# An antibody Fv against the ATP synthase epsilon chain

Target, a bacterial ATP synthase epsilon chain: MDKLQLEVLTPGRILLETEADHVVLPGSMGEMGILPQHIPVVTMLNGGVLSYFVGQKQSYLAVQGGYAQVDNNHVTVLVERAAFAEEIDVVVAEQDEKEAAEHLKQLLSKSSSRATEEEYEVERKRAAAYEAQLLWAIARQAASQHK

Starting antibody Fv: VH: QVQLQQSGPGLVKPSGTLSLTCAVSGALISYYADWSWVRQSPGRGLEWIGGINYFGNTYYSPSLKSRVTMSVDQPKNQFSLHLTSVTAADTAVYYCARLEDNTEYWGQGTLVTVSS VL: DIQLTQSPSSLSVSVGDRVTITCRASQARVIVLAWYQQKPGKAPKLLLYANDQLASGVPSRFSGSGSGTDFTLTISSLQPEDFATYYCQHELLNQFFGGGTKVEIK

Predicted structure:
């Protein structure tokens, strides 16, 4: 097989289903280039830019919150959020970054001592939600640079 | 009162593996903020090595990423640093820490020397 | 990756002087900084977080300010216990430190 089968899935739908010559994943251990006949792998993905080639044309997506599985020339990307670079409004993404970072800054500005494990868990969940929003905004900005 | 107590050898041979452990009391690693390793070479500044965030995901400094791993032993409430293929440039005081919070806690520091 | 550049790398100052230390980020991304003080042979101590919030027990002579890529730590009237090295650190995502600023007598 000289081609990969690339699927990008978000909750409730298939965002992209295509053949590709080459896929570049924003892997947690570093950027990964996937070519046909790649060995089986599962990797967590950083928020960032996924790209793929069809012939000489490279196409770009922002992705956030998930992992990729490679097996038998199938590349399956399972993420909470994804968007095609062409559809990203960079001004909105920049504003979303500022908003998320401001919320994280506000959480850090509360200096009260921690009381219980339950209170810490609530605080951690709020910070995690804003961190995910921050990473998603950054991923969209990075992808939009390839328009 | 969160306390971080470091342990591990202070001398490592070149090309060997540096291994350090941080025992935490007064808080549970699995429920709280980033748990990190930081080092400082003699006469140099602080260098963040990596951290384990509140989802259990590990982030490493890009310059060390190929040689570093971190792990958590939840039953013992400990987290560990492993740095492979060490050279003299890795000689430093190593600290474990709880960072990314309006409070901070540091281990006592461990000088690790890479020498034959 | 965001890199933090501190300036100056060292200062020679007297007790009572106003001290200003700068930290510049390599990118115009939203920056959230902590500032640390470190004395020889000791672990760093948090002074400021979230750009301008004083950590518990830190004297009010310490203050932080800045926006965009340029941030400052100010010591309004230097005390003998303030001779130390100071570091900035980005608090979000990868937590890189600045290179440090050594504040020395004279």
């Amino acid at each position: 097989m000289d081609k990969l089968q690339l699927e990008v899935l978000t909750p409730g739908r298939i965002l992209l289903e295509t053949e590709a010559d080459h896929v570049v994943l924003p892997g947690s251990m570093g950027e990964m280039g996937i070519l046909p006949q790649h060995i089986p792998v599962v990797t967590m993905l950083n928020g960032g830019v996924l790209s793929y080639f069809v012939g000489q044309k490279q196409s770009y997506l922002a992705v956030q919150g998930g992992y990729a599985q490679v097996d038998n020339n199938h590349v399956t990307v399972l993420v909470e959020r994804a968007a095609f670079a062409e559809e990203i409004d960079v001004v909105v993404a920049e504003q979303d970054e500022k908003e998320a970072a401001e919320h994280l800054k506000q959480l850090l500005s509360k200096s009260s001592s921690r009381a219980t494990e339950e209170e810490y868990e609530v605080e951690r969940k709020r910070a995690a939600a804003y961190e995910a929003q921050l990473l998603w905004a950054i991923a969209r900005q990075a992808a939009s640079q390839h328009k | 009162q969160v306390q971080l107590q470091q342990s591990g050898p202070g001398l490592v041979k070149p090309s060997g593996t540096l291994s350090l452990t941080c025992a935490v009391s007064g808080a549970l690693i699995s429920y709280y903020a980033d748990w990190s390793w930081v080092r400082q070479s003699p006469g140099r500044g602080l260098e963040w090595i990596g951290g384990i965030n509140y989802f259990g995901n590990t982030y490493y400094s890009p310059s060390l990423k190929s040689r570093v791993t971190m792990s958590v032993d939840q039953p013992k409430n400990q987290f560990s640093l492993h740095l492979t293929s060490v050279t003299a440039a890795d000689t430093a005081v190593y600290y474990c820490a709880r960072l990314e919070d309006n409070t901070e806690y540091w281990g006592q520091g461990t000088l690790v020397t890479v020498s034959s | 990756d965001i890199q933090l550049t501190q300036s100056p790398s060292s200062l020679s100052v007297s007790v009572g002087d106003r001290v200003t230390i700068t930290c510049r980020a390599s990118q115009a991304r939203v920056i959230v900084l902590a500032w640390y003080q470190q004395k020889p042979g000791k672990a760093p101590k948090l002074l400021l977080y979230a750009n301008d919030q004083l950590a518990s027990g830190v004297p009010s002579r310490f203050s932080g300010s800045g926006s965009g890529t340029d941030f400052t730590l100010t010591i309004s009237s230097l005390q003998p216990e303030d001779f130390a090295t100071y570091y900035c650190q980005h608090e979000l995502l990868n937590q890189f430190f600045g290179g440090g600023t050594k504040v020395e007598i004279k």

The site was mostly helical, running from about Glu97 to Ile138 of the target and mixing exposed leucines and alanines with charged side chains. Antibody residues carry H: (heavy) or L: (light) and are numbered sequentially along each chain; unprefixed residues belong to the target. Every structure and binding outcome here was predicted, and none was measured. Each variant was made from, and compared with, the working design, meaning the best so far.

## The heavy-chain loops and CDR-L1

The first variant combined H:p.Tyr31Arg, H:p.Phe55Trp and L:p.Val30Tyr. H:Tyr31 had rested against Glu117, H:Phe55 against Ala128, and L:Val30 against Lys98 and Ala101. Computed binding went up, and all three mutations entered the working design.

H:Arg31 formed a salt bridge with Glu117 and a backbone hydrogen bond with Tyr120. H:Trp55 spread across Leu104, Arg124, Ala127 and Ala128 and hydrogen-bonded to Glu131. L:Tyr30 kept the valine's contacts and added hydrogen bonds with Glu97 and Glu102. Hydrogen-bond donors plausibly suited these acidic surroundings, though no mutation could be credited alone.

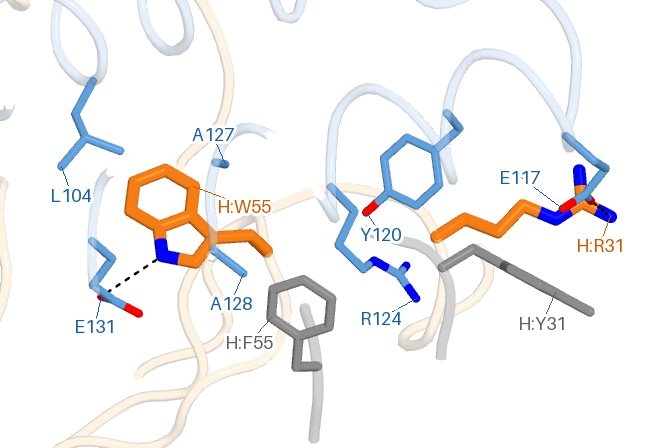
H:p.Phe55Trp and H:p.Tyr31Arg near Glu117, Tyr120 and Glu131, with old side chains in gray overlaid on the new pose, new ones in orange and target residues in blue. In every panel, a dashed line is a polar contact in that particular model; the text counts only contacts that most of the models share.

H:p.Tyr54Pro replaced a tyrosine that touched Ser111 and Tyr120 and hydrogen-bonded to Arg114 and Glu123. Computed binding fell sharply. No reliable complex emerged, probably because proline removed the ring and constrained the backbone of CDR-H2.

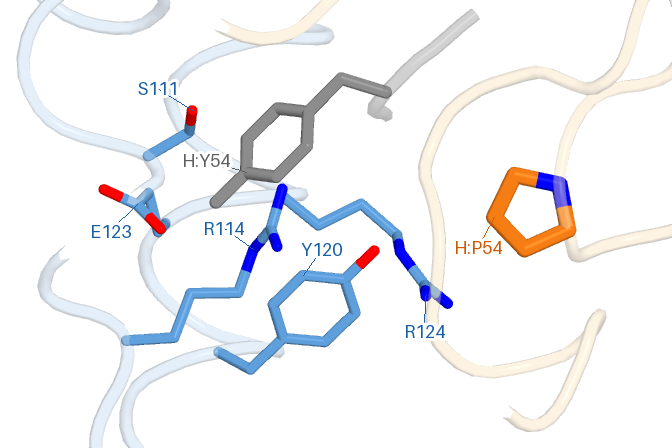
H:p.Tyr54Pro overlaid on the earlier pose, near Arg114, Tyr120 and Glu123.

Next came H:p.Arg31Ser, L:p.Tyr30Phe and L:p.Leu93Phe. The arginine had paired with Glu117, the tyrosine had bonded to Glu102, and the leucine had lain against Glu131, Leu134 and Leu135. By the model, this variant was far less likely to bind. Its placement was uncertain; lost polar bonds or crowding by L:Phe93 could each have been responsible.

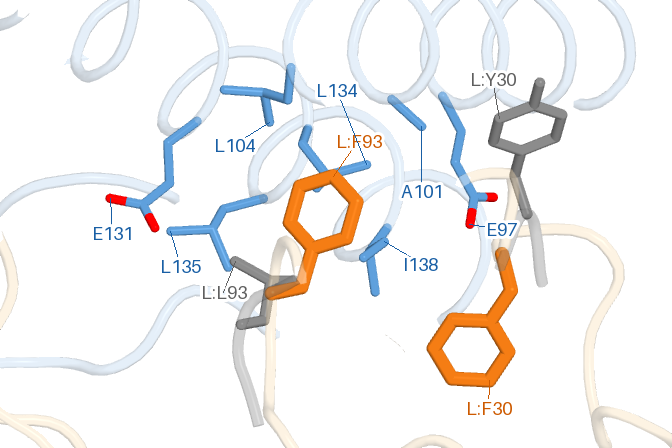
L:p.Tyr30Phe and L:p.Leu93Phe on the earlier pose, near Glu97, Leu134 and Leu135.

H:p.Ser30Thr, H:p.Tyr54Phe and H:p.Glu100Asp altered a serine with a backbone hydrogen bond to Arg124, the tyrosine bonded to Arg114 and Glu123, and a glutamate paired with Arg114. Computed binding held about level, and the working design stood. H:Thr30 bonded to Tyr120 instead, H:Asp100 lost the salt bridge, and H:Phe54 lay against Tyr120, Glu123, Arg124 and Ala127. This suggested that the ring mattered more than its hydroxyl.

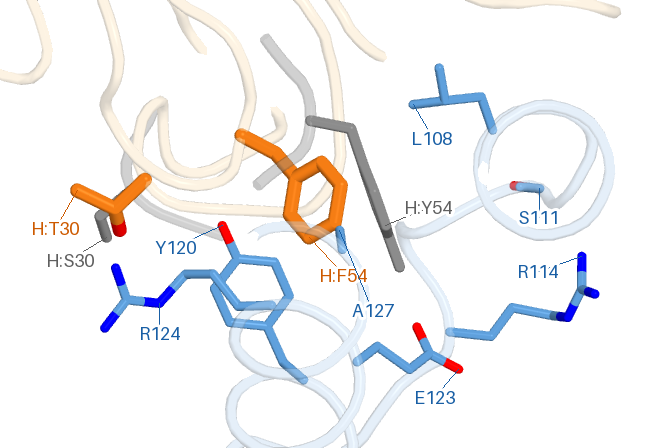
H:p.Tyr54Phe and H:p.Ser30Thr near Tyr120, Glu123 and Arg124.

## The light-chain loops and their heavy-chain partners

H:p.Tyr32Phe and H:p.Tyr54Asn, at two tyrosines contacting Tyr120, came with L:p.Leu92Arg, at a leucine nestled among Ala101, Leu104 and Leu134. Computed binding dropped steeply, leaving no dependable structure. A charge in that nonpolar patch was a likely cost, as was losing the H:Tyr54 ring.

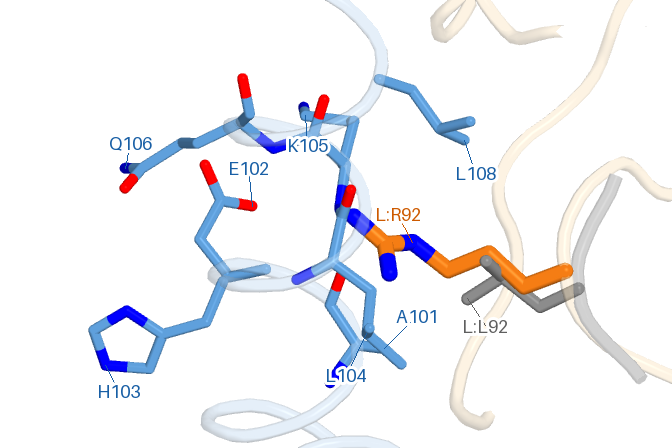
L:p.Leu92Arg on the earlier pose, near Ala101, Leu104 and Lys105.

Another variant joined L:p.Arg29Tyr, L:p.Tyr30Asp and L:p.Tyr49His. L:Arg29 had touched Ile138, L:Tyr30 had covered Glu97, Lys98 and Ala101, and the framework's L:Tyr49 had grazed Leu108 and Ser109. The model judged binding much less likely and could not settle on a complex. Repulsion of the aspartate by Glu97 and Glu102 was one possible cause.

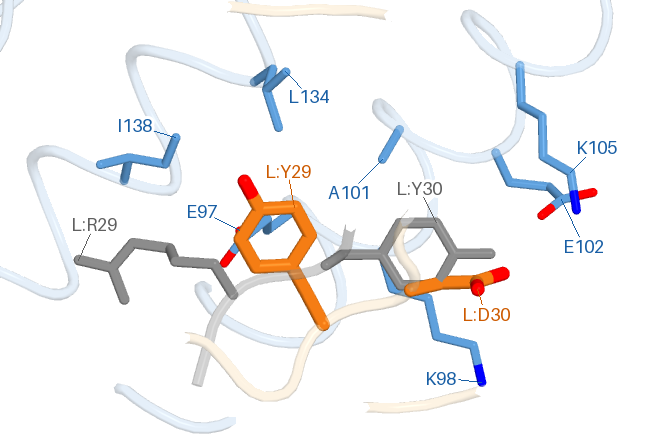
L:p.Tyr30Asp and L:p.Arg29Tyr on the earlier pose, near Glu97, Glu102 and Ile138.

L:p.Asn94Glu changed a CDR-L3 residue that had no consistent contact with the target. Computed binding rose, and the mutation was carried forward. The glutamate made no lasting contact either, and H:Tyr54 lost its packing against Tyr120, so the contacts did not explain the gain.

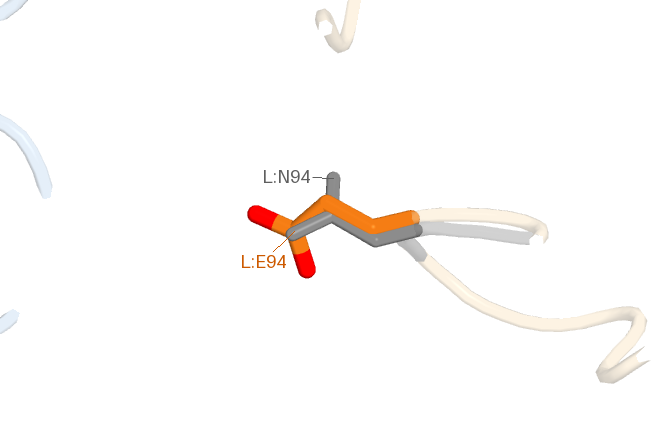
L:p.Asn94Glu, with no target residue close enough to draw.

L:p.Tyr30Asn, on its own, exchanged the ring lying over Glu97, Lys98 and Ala101 for a small amide. Computed binding went far down, with no credible placement. Asparagine probably lacked the nonpolar surface that tyrosine, and valine before it, had offered this helix.

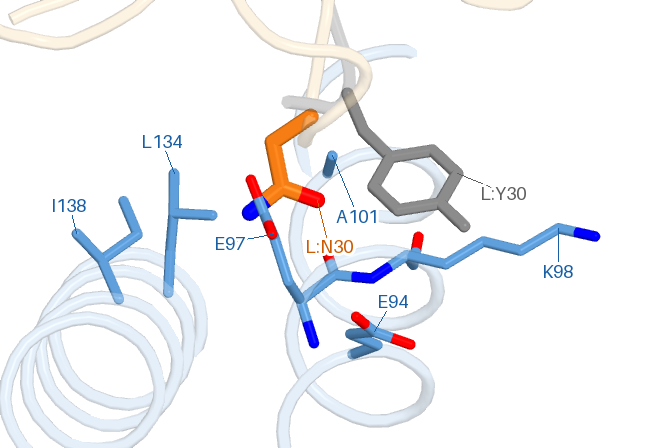
L:p.Tyr30Asn on the earlier pose, near Glu97, Lys98 and Ala101.

L:p.Gln53Glu, L:p.Glu91Met and L:p.Leu92Ile followed. The glutamine had no stable contact, the glutamate leaned on Leu108, and the leucine met Ala101, Leu104 and Leu134. The model found binding about equally likely, so the variant was set aside. L:Glu53 brushed Ser109, L:Met91 retained Leu108, and L:Ile92 kept only Leu104. The patch apparently tolerated another aliphatic shape.

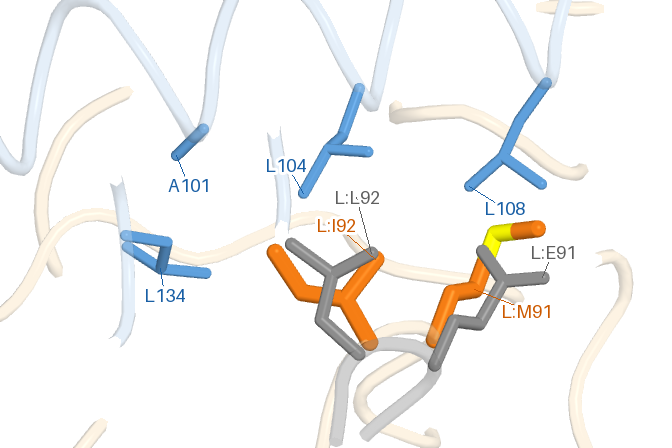
L:p.Leu92Ile and L:p.Glu91Met near Ala101, Leu104, Leu108 and Leu134.

## Around Lys105, Ser111 and Tyr120

H:p.Tyr54Ser accompanied L:p.Asn51Thr and L:p.Gln53Glu. The tyrosine had contacted Arg114 and Glu123, the asparagine had skimmed Lys105, and the glutamine had no regular partner. A large fall in computed binding followed, without a trustworthy complex. Since L:Glu53 had been tolerated earlier, the missing ring was the likeliest cause, although L:Thr51 could have contributed.

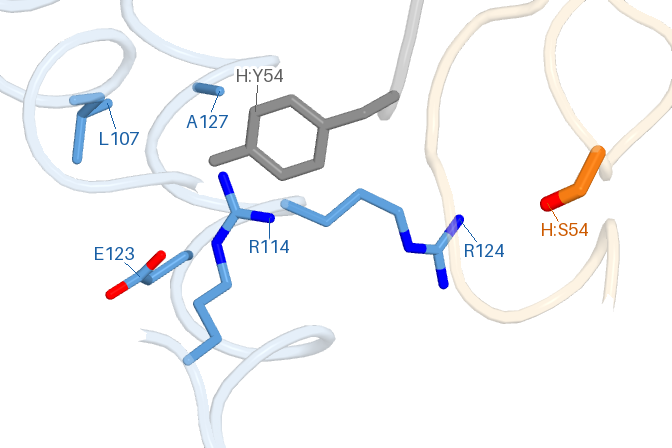
H:p.Tyr54Ser on the earlier pose, near Arg114, Glu123 and Arg124.

H:p.Asp101Tyr, L:p.Arg29Tyr and L:p.Val32Ala replaced an aspartate lightly touching Leu108 and Ser111, the arginine on Ile138, and a valine on Lys105. Binding became far less likely, by the model, and no new contacts could be trusted. Added bulk in CDR-H3 or lost packing on Lys105 may have hurt; so may L:Tyr29, which had appeared in an earlier steep drop.

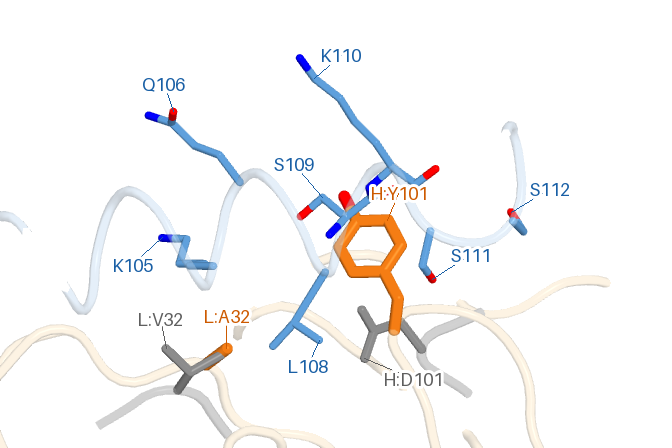
H:p.Asp101Tyr and L:p.Val32Ala on the earlier pose, near Lys105, Leu108 and Ser111.

H:p.Tyr32Ile, H:p.Asp101Asn and L:p.Leu92Gln were tried together. The tyrosine had only brushed Tyr120, and the aspartate Leu108 and Ser111, whereas the leucine sat in its hydrophobic patch. Computed binding plunged, and the complex was poorly defined. As with arginine earlier, a polar replacement for L:Leu92 was the natural suspect, though neither was tested alone.

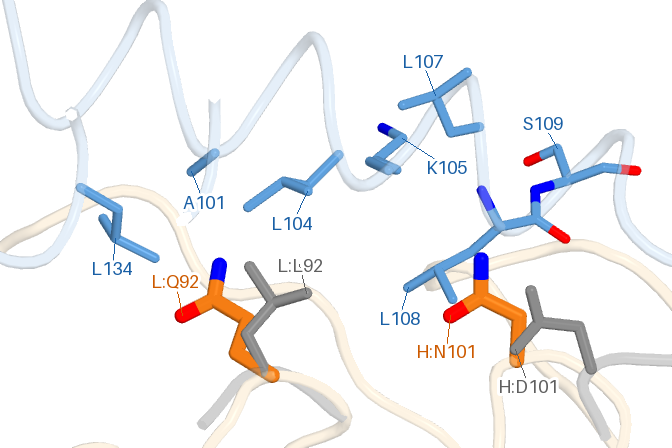
L:p.Leu92Gln and H:p.Asp101Asn on the earlier pose, near Leu104, Leu108 and Leu134.

H:p.Ser30Leu replaced a serine that by then had no persistent target contact. Computed binding was essentially unchanged, and the working design stayed. The leucine just reached Tyr120, while L:Tyr30 gained packing against Glu102, apparently too little to matter.

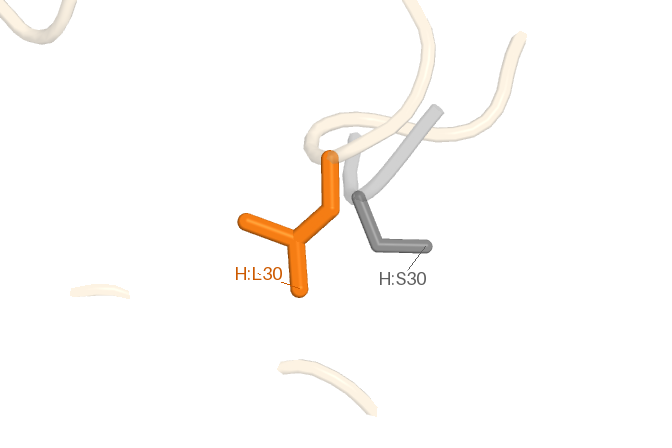
H:p.Ser30Leu, with no target residue near enough to show.

H:p.Tyr32Gly, H:p.Tyr54Ala and H:p.Asp101Gly involved all three heavy-chain loops. H:Tyr54 had engaged Arg114 and Glu123, while H:Tyr32 grazed Tyr120 and H:Asp101 grazed Leu108 and Ser111. The model rated this variant much less likely to bind and gave no convincing arrangement. Loss of the H:Tyr54 ring again fitted, and the glycines may also have loosened their loops.

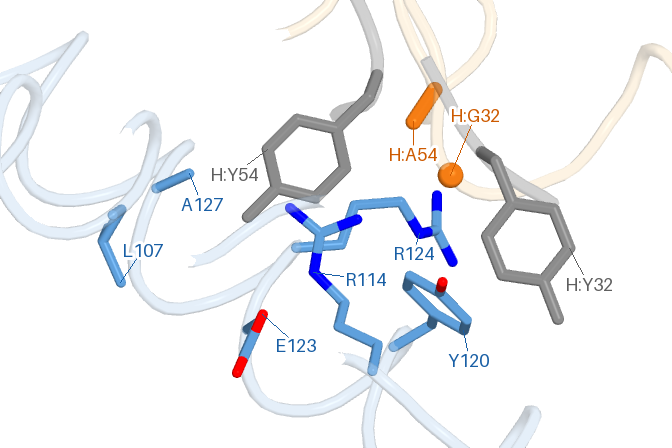
H:p.Tyr54Ala and H:p.Tyr32Gly on the earlier pose, near Arg114, Tyr120 and Glu123.

## Around Glu131 and Glu97

H:p.Ser30Leu and L:p.Glu91Met returned alongside H:p.Asn57Ser. H:Ser30 had lacked a steady partner, L:Glu91 had rested on Leu108, and H:Asn57 had both packed against and hydrogen-bonded to Glu131. Computed binding went up, and all three joined the working design.

H:Ser57 kept the hydrogen bond, L:Met91 lay on Leu108, and H:Leu30 skimmed Tyr120. Backbone hydrogen bonds appeared between H:Tyr32 and Tyr120 and between H:Tyr54 and Arg124, while L:Leu93 lost touch with Glu131. The smaller serine may have let CDR-H2 settle, but it was never tested alone, and the gain may have needed the combination.

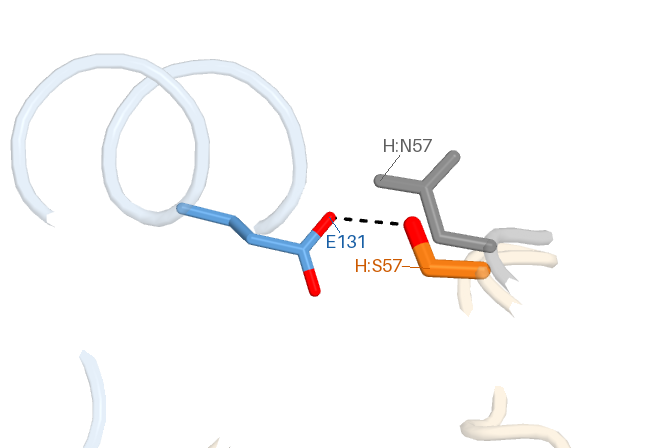
H:p.Asn57Ser beside Glu131.

H:p.Asn102Ile, L:p.Tyr30Ser and L:p.Leu93Val changed an asparagine grazing Ser111, the tyrosine spanning Glu97, Lys98, Ala101 and Glu102, and a leucine on Leu134 and Leu135. Computed binding went down heavily. H:Ile102 still grazed Ser111, but L:Ser30 retained only Glu97 and L:Val93 only Leu135, and both recently gained backbone bonds vanished. The shorter light-chain side chains probably covered too little of the helices.

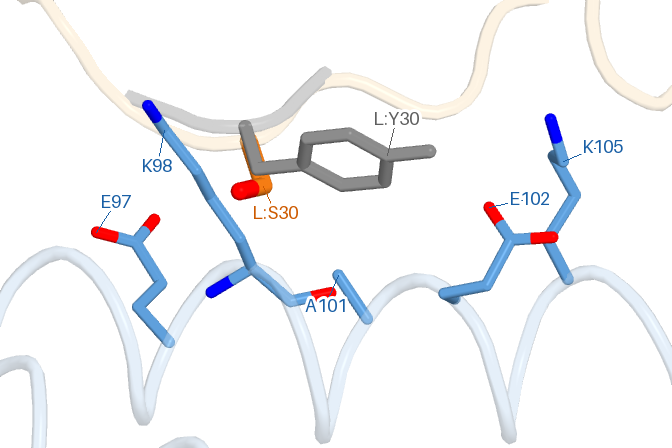
L:p.Tyr30Ser near Glu97, Lys98, Ala101 and Glu102.

## The whole interface

The best design overall was: VH: QVQLQQSGPGLVKPSGTLSLTCAVSGALILRYADWSWVRQSPGRGLEWIGGINYWGSTYYSPSLKSRVTMSVDQPKNQFSLHLTSVTAADTAVYYCARLEDNTEYWGQGTLVTVSS VL: DIQLTQSPSSLSVSVGDRVTITCRASQARYIVLAWYQQKPGKAPKLLLYANDQLASGVPSRFSGSGSGTDFTLTISSLQPEDFATYYCQHMLLEQFFGGGTKVEIK

It carried H:p.Ser30Leu, H:p.Tyr31Arg, H:p.Phe55Trp, H:p.Asn57Ser, L:p.Val30Tyr, L:p.Glu91Met and L:p.Asn94Glu. By the model, it was far more likely to bind than the starting Fv, although confidence in its interface was only moderate.

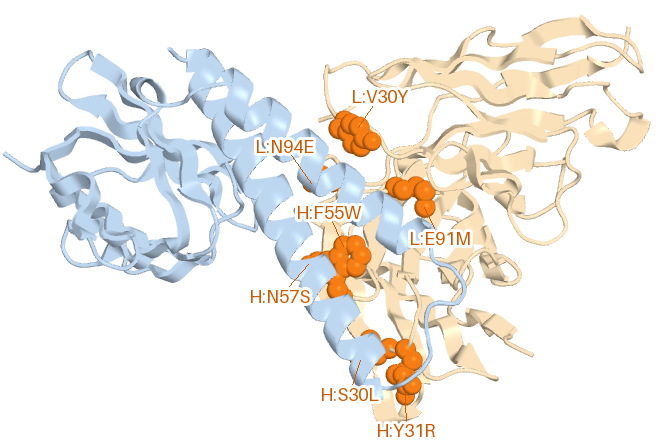
The final complex, with the target pale blue, the antibody pale orange and the mutated side chains as orange spheres.

The predictions favored aromatic rings against the helices: L:Tyr30 over Lys98 and Ala101, tyrosine or phenylalanine at H:54 beside Glu123, and H:Trp55 across Ala127 and Ala128. They also favored aliphatic side chains at L:91 to L:93, facing Leu104, Leu108, Leu134 and Leu135. Around that core, the preferred design paired H:Arg31 with Glu117 and L:Arg29 with Glu97, offered Glu131 hydrogen bonds from H:Asn53, H:Trp55, H:Ser57 and H:Tyr59, and kept the unexplained benefit of L:Glu94.

The clearest things to avoid were proline at H:54 and asparagine at L:30. Combined mutations argued, less directly, against other small residues at those two positions and against polar or charged ones at L:92.